Interviewer: The starting design is a 92-residue minibinder against a STAS/SEC14 domain-containing protein.

The target sequence: MIQILEQTEGNVIATKAIEKLATSDYNILLPILTNRLGNYNKLRWYFEMENFKGWELKAFWQDAKFDLKHANDFEKIAMVGEKKWQEWMAIFMRPFTNAEIKYFDSEERDTALAWIKS

The starting binder: SEEAERQRLKKQVKMLIVKVEIYLYVAEVEGGGYASEEAEKKEKRLDKQVKVALKRFARRFRKLEKNGEDTPASLKKAIKDFIDEIDRILAQ

Computed backbone of the complex, before any changes:
């Protein structure tokens, strides 16, 4: 499931993924992203993971198609989560975007928020 | 230029392959979060079909490269056909 965090403002979208991401999560997230792209040239995405278990297939495919379409629409991506996902998630996002991507450990949440806003 | 477009499309092919591989890897190593046992069984069956589609897509791309047929048009068609195939799998 996905939560839209209160740190969301301007061109910064702050989200938290909990366990497995479903189609319903992307039905909430994608309209927010596209609406903000109507107001800003480039977005910044703070993506926190808690007990991350991947995606339902439909949700993954929505994400992949969105990424293919919007590869140049992000300038910074902060990923926050367990260390075991660090390498895989950086590989997952890097090919589709020209954004600067940083991965932070769960204990570095405040550092990640400061970086995404800088 | 046509060469710049060709290289961009080849990058998109490789990125799609990597993304699907990572999805399949995470799906294999993480066993939780399904709504039911029936939902899990269905998802696992579809994941196998996605894996087959991915292998076909990767082979098609390698064959195009080997034969010097990796034009922007052929790469766009391969990408579209792969996307349509996954969409059909998901429509089941």
């Amino acid at each position: 499931m996905i939560q839209i965090l209160e740190q969301t403002e301007g061109n910064v979208i702050a989200t938290k993924a909990i366990e497995k991401l479903a189609t319903s999560d992307y039905n909430i997230l994608l309209p927010i992203l596209t609406n903000r792209l109507g107001n800003y040239n480039k977005l910044r995405w703070y993506f926190e993971m808690e007990n991350f278990k991947g995606w339902e297939l439909k949700a993954f495919w929505q994400d992949a198609k969105f990424d293919l379409k919007h590869a140049n629409d992000f300038e910074k991506i902060a990923m926050v989560g367990e260390k075991k996902w660090q390498e895989w998630m950086a590989i997952f996002m890097r090919p589709f975007t020209n954004a600067e991507i940083k991965y932070f450990d769960s204990e570095e949440r405040d550092t990640a928020l400061a970086w995404i806003k800088s | 230029s046509e060469e710049a477009e060709r290289q961009r499309l080849k990058k998109q092919v490789k990125m799609l392959i990597v993304k699907v591989e990572i999805y399949l890897y995470v799906a294999e190593v993480e066993g939780g979060g399904y709504a039911s046992e029936e939902a899990e069984k269905k998802e696992k069956r579809l994941d196998k079909q996605v894996k087959v589609a991915l292998k076909r897509f990767a082979r098609r791309f390698r064959k195009l490269e080997k034969n010097g047929e990796d034009t922007p048009a052929s790469l766009k068609k391969a990408i579209k056909d792969f996307i349509d195939e996954i969409d059909r799998i998901l429509a089941q």

How does it sit?

Designer: Binder helix 1 lies along a hydrophobic surface that includes target W55, F60, W85, F92 and F96. The following loop reaches target lysines, helix 2 meets target L57, and helix 3 covers target W61. Every structure and effect here is a prediction, with no binding measurements behind it. Each variant is compared with the incumbent, the best design so far.

Interviewer: Binder Y23 rests on target W55, L57 and F60, E30 on K53 and W85 with a salt bridge to K84, and I86 on W61. What do Y23R, E30L and I86L do?

Designer: Predicted affinity is lower. R23 keeps its neighbors and hydrogen-bonds to the target's W55 backbone, and L86 still meets W61, but L30 retains only W85. Losing the salt bridge or the aromatic ring could be responsible.

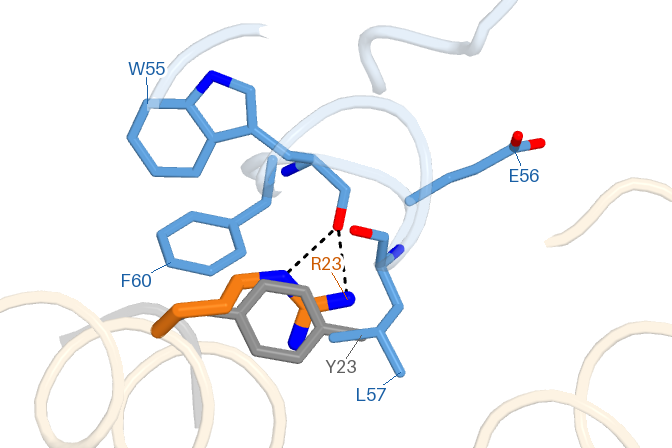
Y23R beside target W55, L57 and F60, with the old side chain gray, the new one orange and target residues blue. In every panel, a dashed line is a polar contact in that particular model; only those that persist from model to model count as bonds in the text.

Interviewer: What about M15L, Y23A and V26W? Binder M15 touches target P95 and F96, and V26 touches W55 and W85.

Designer: The variant underperforms badly in silico. L15 keeps only target F96, A23 only F60, and W26 lies against G54 and W85. Alanine probably leaves a gap, while tryptophan may crowd the loop, where binder E30 loses its packing.

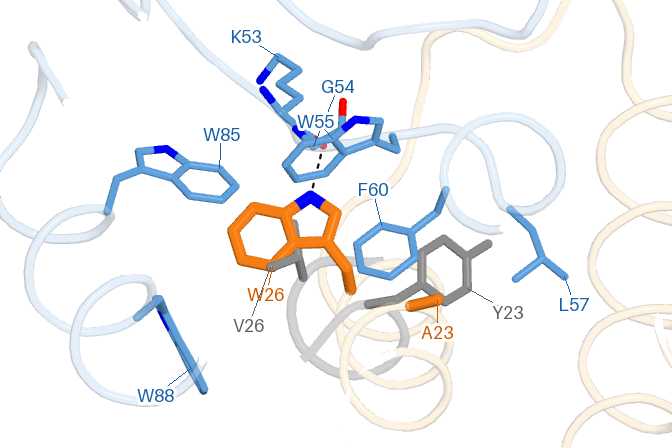
V26W and Y23A near target G54, W55, F60 and W85.

Interviewer: And Y23W with E30D, enlarging the ring on target W55, L57 and F60 and shortening the acid by K84?

Designer: That pair is predicted to diminish binding sharply. W23 trades target W55 for W61, and D30 only grazes K53, with no salt bridge. Binder V26 also leaves W85, suggesting that this end of the interface loosens.

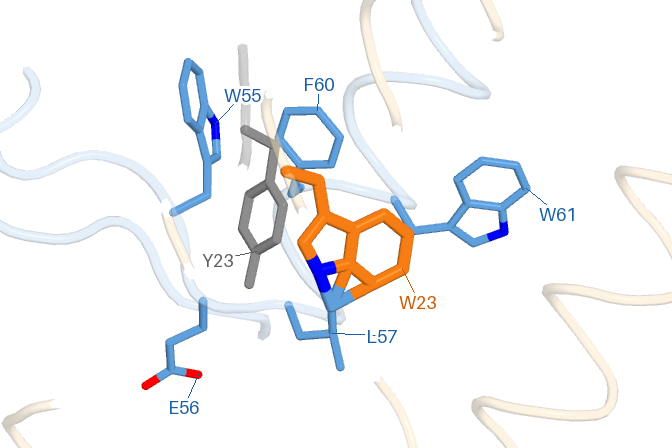
Y23W among target W55, L57, F60 and W61.

Interviewer: Suppose M15V shortens the side chain on target P95 and F96, and Y23F removes the hydroxyl beside W55, L57 and F60.

Designer: Predicted affinity falls. F23 preserves the ring's contacts and adds target E56, whereas V15 loses P95. Shorter reach at 15 is a plausible cause, though the hydroxyl may matter too.

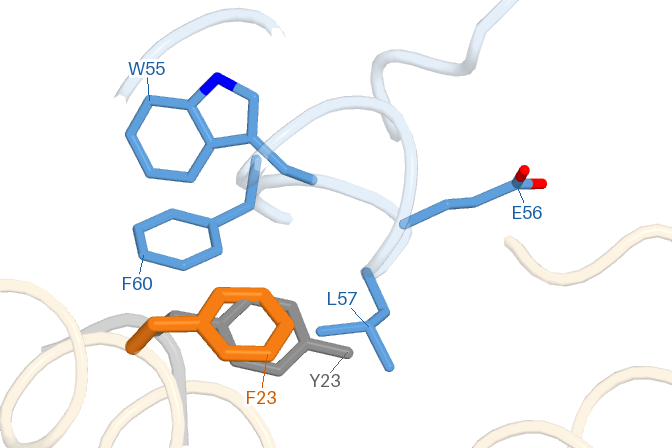
Y23F with target W55, E56, L57 and F60.

Interviewer: Binder I22 sits against target W88, I91 and F92, while G32 hardly reaches K20 and K53. How do I22L and G32W fare?

Designer: They underperform in silico. W32 finds target G54, W55, W85 and F92, but L22 loses W88, binder Y23 loses W55, and V26 loses W85. The new ring seems to displace existing packing.

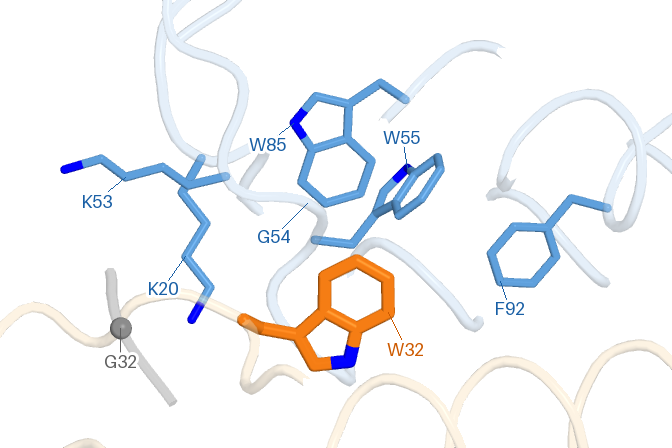
G32W near target G54, W55, W85 and F92, with the old binder laid onto the new pose.

Interviewer: Take Q12M and I86L, where the old residues touch target L68 and W61, respectively.

Designer: Predicted affinity is essentially unchanged. Both keep their partners, so these positions appear to tolerate replacements of similar size.

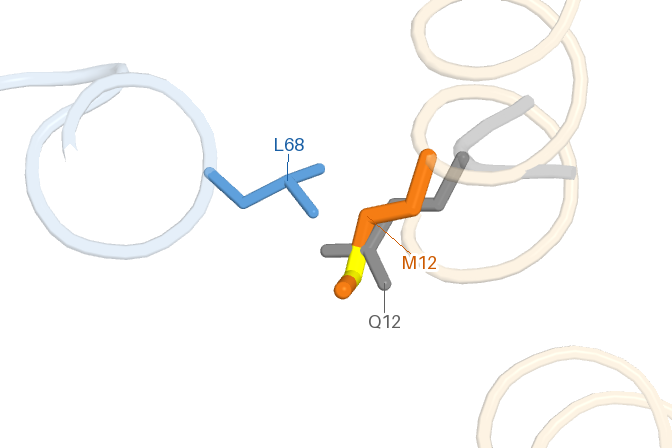
Q12M beside target L68.

Interviewer: How about M15L, at target P95 and F96, together with L46V, at L57?

Designer: These are predicted to diminish binding. L15 loses target P95. V46 still touches L57, but binder E43 loses its packing and backbone hydrogen bond there, and Y34 leaves target K20. Either shorter side chain could weaken the fit.

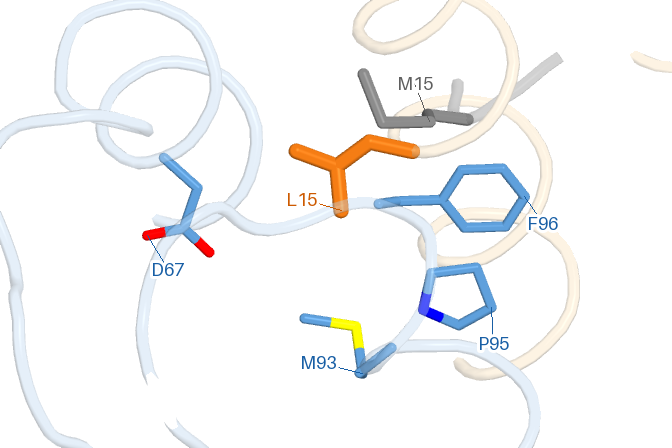
M15L near target D67, M93, P95 and F96.

Interviewer: Binder V20 touches target F60, and I22 touches W88, I91 and F92. What comes of V20F and I22M?

Designer: The variant performs about as well as the incumbent in silico. F20 adds target W61, and M22 now meets W55, W88 and M89, while binder D87 loses its salt bridge to K65. Gains and losses may cancel.

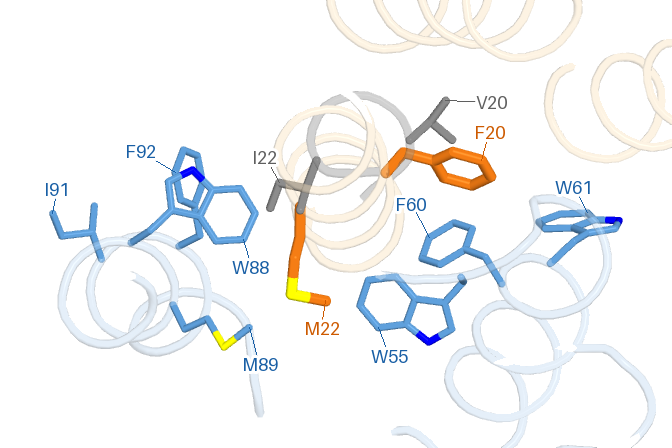
I22M and V20F among target W55, F60, W61, W88 and M89.

Interviewer: And L16S with E30K? Binder L16 just brushes target F96, and E30 pairs with K84.

Designer: Predicted affinity is much lower. S16 remains marginal at the interface. K30 keeps target W85 but puts a positive charge near K84, probably replacing attraction with repulsion, though serine could also weaken the helix.

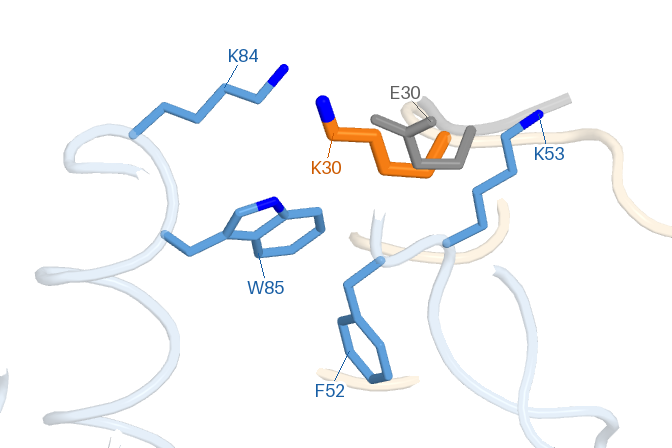
E30K near target K53, K84 and W85.

Interviewer: On helix 3, I86 touches target W61, and L90 touches L57, K58 and W61. What happens with I86Y and L90W?

Designer: They underperform by a wide margin in silico. Y86 adds target L57 and F60, with a hydrogen bond to the L57 backbone, but W90 loses W61 and binder E43 stops packing on L57. The rings together may be too bulky.

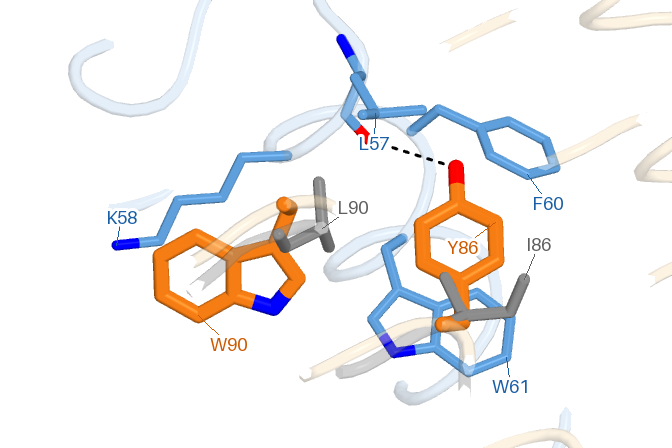
L90W and I86Y around target L57, K58, F60 and W61.

Interviewer: What of V20A, trimming the contact with target F60, plus I22L, beside W88, I91 and F92?

Designer: Predicted affinity holds about level. A20 nearly loses target F60, and L22 settles among W55, M89, F92 and M93. Both positions seem accommodating, which also casts suspicion on G32W in the earlier pairing with I22L.

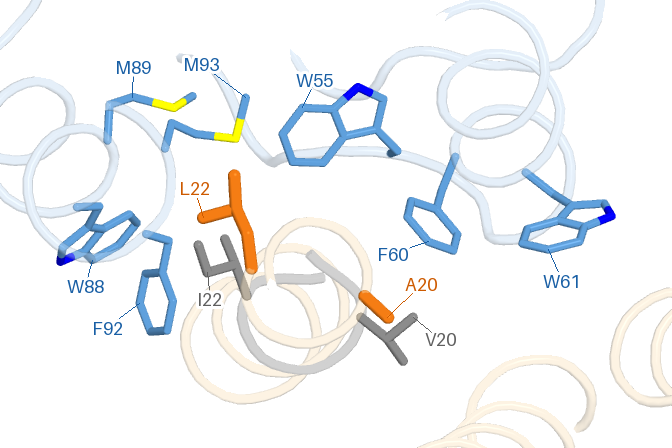
I22L and V20A near target W55, F60, M89, F92 and M93.

Interviewer: Consider E5L and K19Q. What do the old residues touch?

Designer: Binder E5 has no stable target contact. K19 lies against target F60, A64, D67, F92 and F96, forms salt bridges with D63 and D67, and hydrogen-bonds to the F92 backbone. The pair is predicted to boost binding and becomes the incumbent. L5 stays off the interface, Q19 touches F60 and F92 and hydrogen-bonds to D67, and binder M15 gains L68. Burying a charge among aromatics may cost more than the salt bridges repay, although E5L could contribute indirectly.

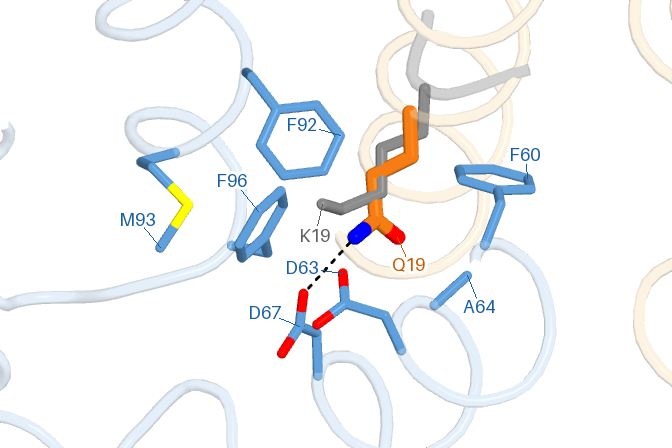
K19Q among target F60, D63, D67, F92 and F96.

Interviewer: On that background, what do Q12E, at target L68, and E30D, at K53, K84 and W85, do?

Designer: They outperform the incumbent in silico and are carried forward. E12 keeps target L68, while D30 forms a salt bridge with K83 and a hydrogen bond with W85. Binder K11 and K14 gain F96, and M15 leaves P95. A shifted helix may explain why aspartate finds partners that it lacked alongside Y23W.

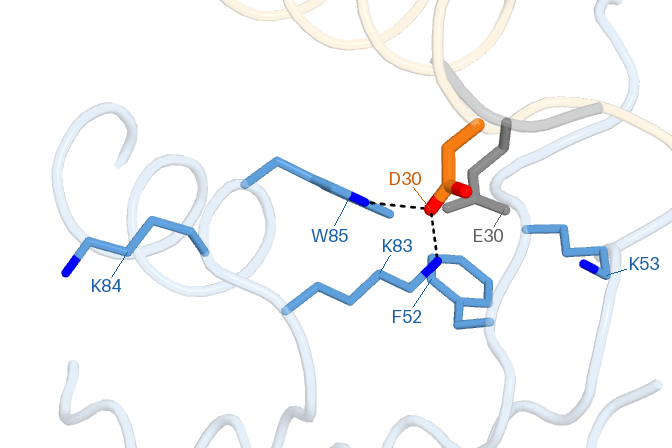
E30D near target K83, K84 and W85.

Interviewer: Binder Q19 now touches target F60, A64 and M93 and hydrogen-bonds to D67, and D30 holds K83 and W85. What if Q19K and D30E restore the originals?

Designer: Predicted affinity drops steeply, and no reliable binding arrangement emerges. The returning charge at 19 is a suspect, but the starting design accommodates both residues, so the size of the drop is unexplained.

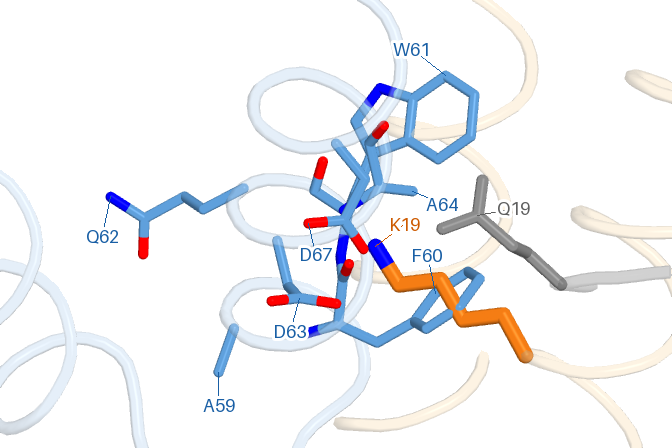
Q19K near target F60, D63, A64 and D67, with the variant laid onto the earlier design's pose.

Interviewer: Then K14Y and I86K, where the old residues lie on target F96 and W61?

Designer: These substitutions are predicted to diminish binding greatly. Y14 has no lasting target contact, and binder K11 loses its hydrogen bond to the P95 backbone. K86 still touches W61, but probably brings a poorly compensated charge into hydrophobic packing.

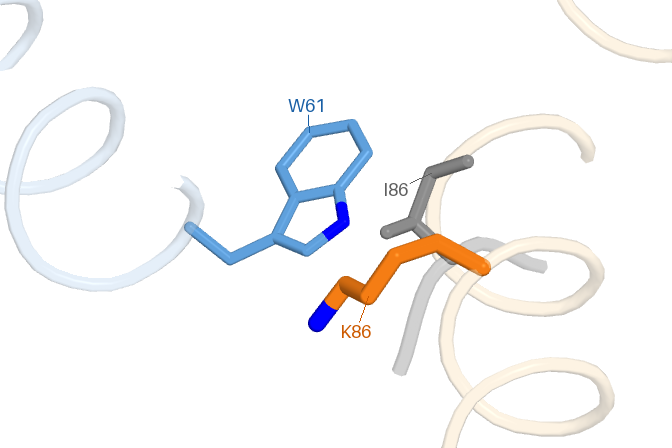
I86K against target W61.

Interviewer: Binder G32 hydrogen-bonds through its backbone to target K20, E43 packs on L57 and bonds to its backbone, and D47 skims L57. What about G32R, E43Q and D47I?

Designer: The variant heavily underperforms in silico. Both hydrogen bonds vanish, R32 and Q43 barely reach their partners, and I47 has none. Binder K11 and K14 also leave target F96. The lost bonds may help position the whole binder.

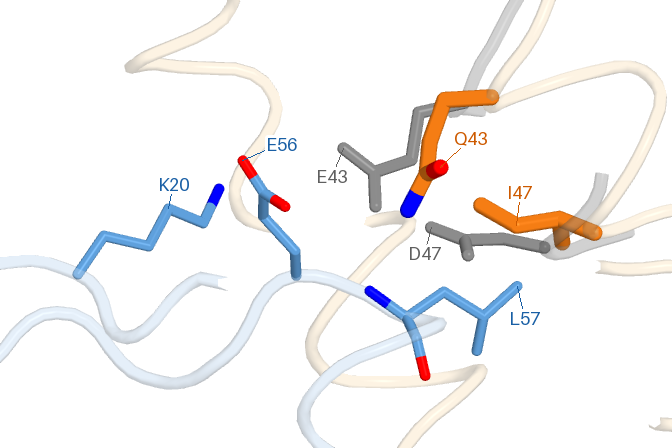
E43Q and D47I near target K20, E56 and L57.

Interviewer: How do V18S, Q19M and L90V compare? Binder V18 touches target F92 and F96, Q19 bonds to D67, and L90 covers L57, K58 and W61.

Designer: Predicted affinity is lower. S18 loses target F92, M19 keeps F60, A64 and M93 without the hydrogen bond, and V90 retains its partners. A small polar serine probably suits the phenylalanines poorly, but its effect is not isolated.

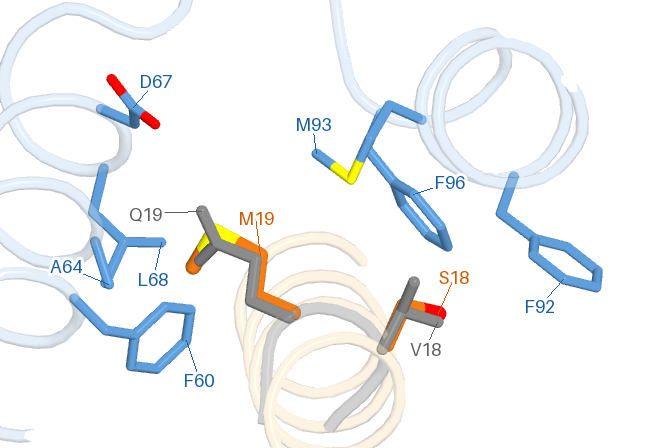
Q19M and V18S among target F60, A64, D67, F92, M93 and F96.

Interviewer: And Q19L, D30E and E43D, changing the residues bonded to target D67, to K83 and W85, and to L57?

Designer: This combination is predicted to boost binding and replaces the incumbent. L19 packs against target F60, A64 and M93, E30 keeps its bonds and adds packing on K53 and W85, and D43 preserves the L57 hydrogen bond. Binder Y34 and A35 gain target E56. Leucine plausibly suits its nonpolar surroundings, though the loop contacts may matter as much.

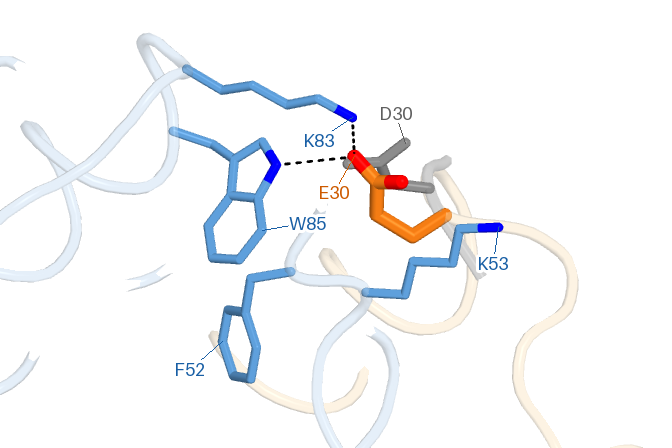
D30E near target K53, K83 and W85.

Interviewer: What about E12M, Y23L and L90R? Binder E12 touches target L68, Y23 touches W55, L57 and F60, and L90 touches L57, K58 and W61.

Designer: Predicted affinity is far lower, with no dependable placement on the target. Methionine at 12 is tolerated earlier, so the likelier causes are the missing ring at 23 and a positive charge beside target K58.

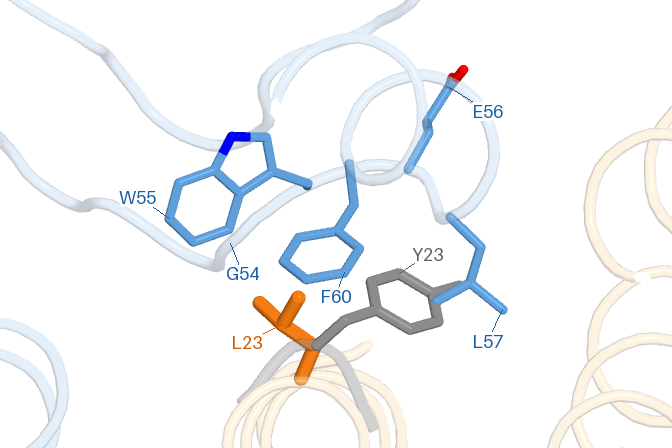
Y23L with target W55, L57 and F60.

Interviewer: Which design is best overall?

Designer: The one carrying E5L, Q12E, K19L and E43D, with E30 restored. Its predicted affinity is far higher than the starting design's, and its interface is modelled with confidence.

Its sequence: SEEALRQRLKKEVKMLIVLVEIYLYVAEVEGGGYASEEAEKKDKRLDKQVKVALKRFARRFRKLEKNGEDTPASLKKAIKDFIDEIDRILAQ

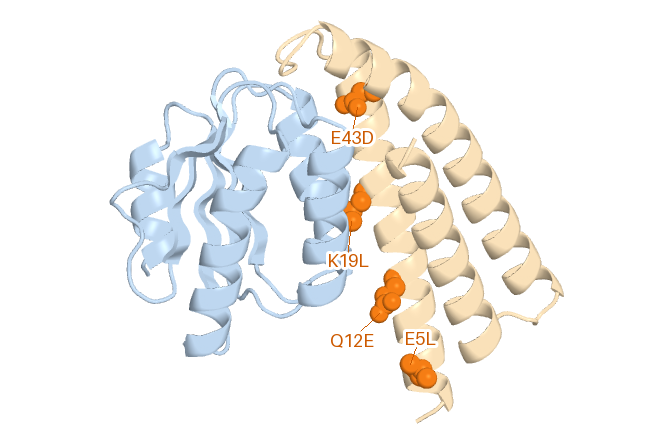
The final complex, with the target pale blue, the binder pale orange and side chains that differ from the start as orange spheres.

Interviewer: What does this target want from a binder?

Designer: The predictions favor a largely hydrophobic helix 1: methionine at 15 reaching target L68, M93 and F96, valine at 18 on F92 and F96, leucine at 19 against F60, A64 and M93, and tyrosine at 23 over W55, L57 and F60. Every variant replacing binder M15 or Y23 underperforms in silico, though always with other substitutions present. Positions 12, 20 and 22 look more forgiving.

Around that core, the predictions favor an acid at binder 30 near target K83 and W85, glycine at 32, an acid at 43 bonding to the target's L57 backbone, and medium-sized aliphatic residues at 86 and 90 over target W61. They argue against positive charge at binder 19, 30, 86 or 90, and against bulky rings at 26, 32, 86 or 90, where new contacts tend to come at the expense of existing ones.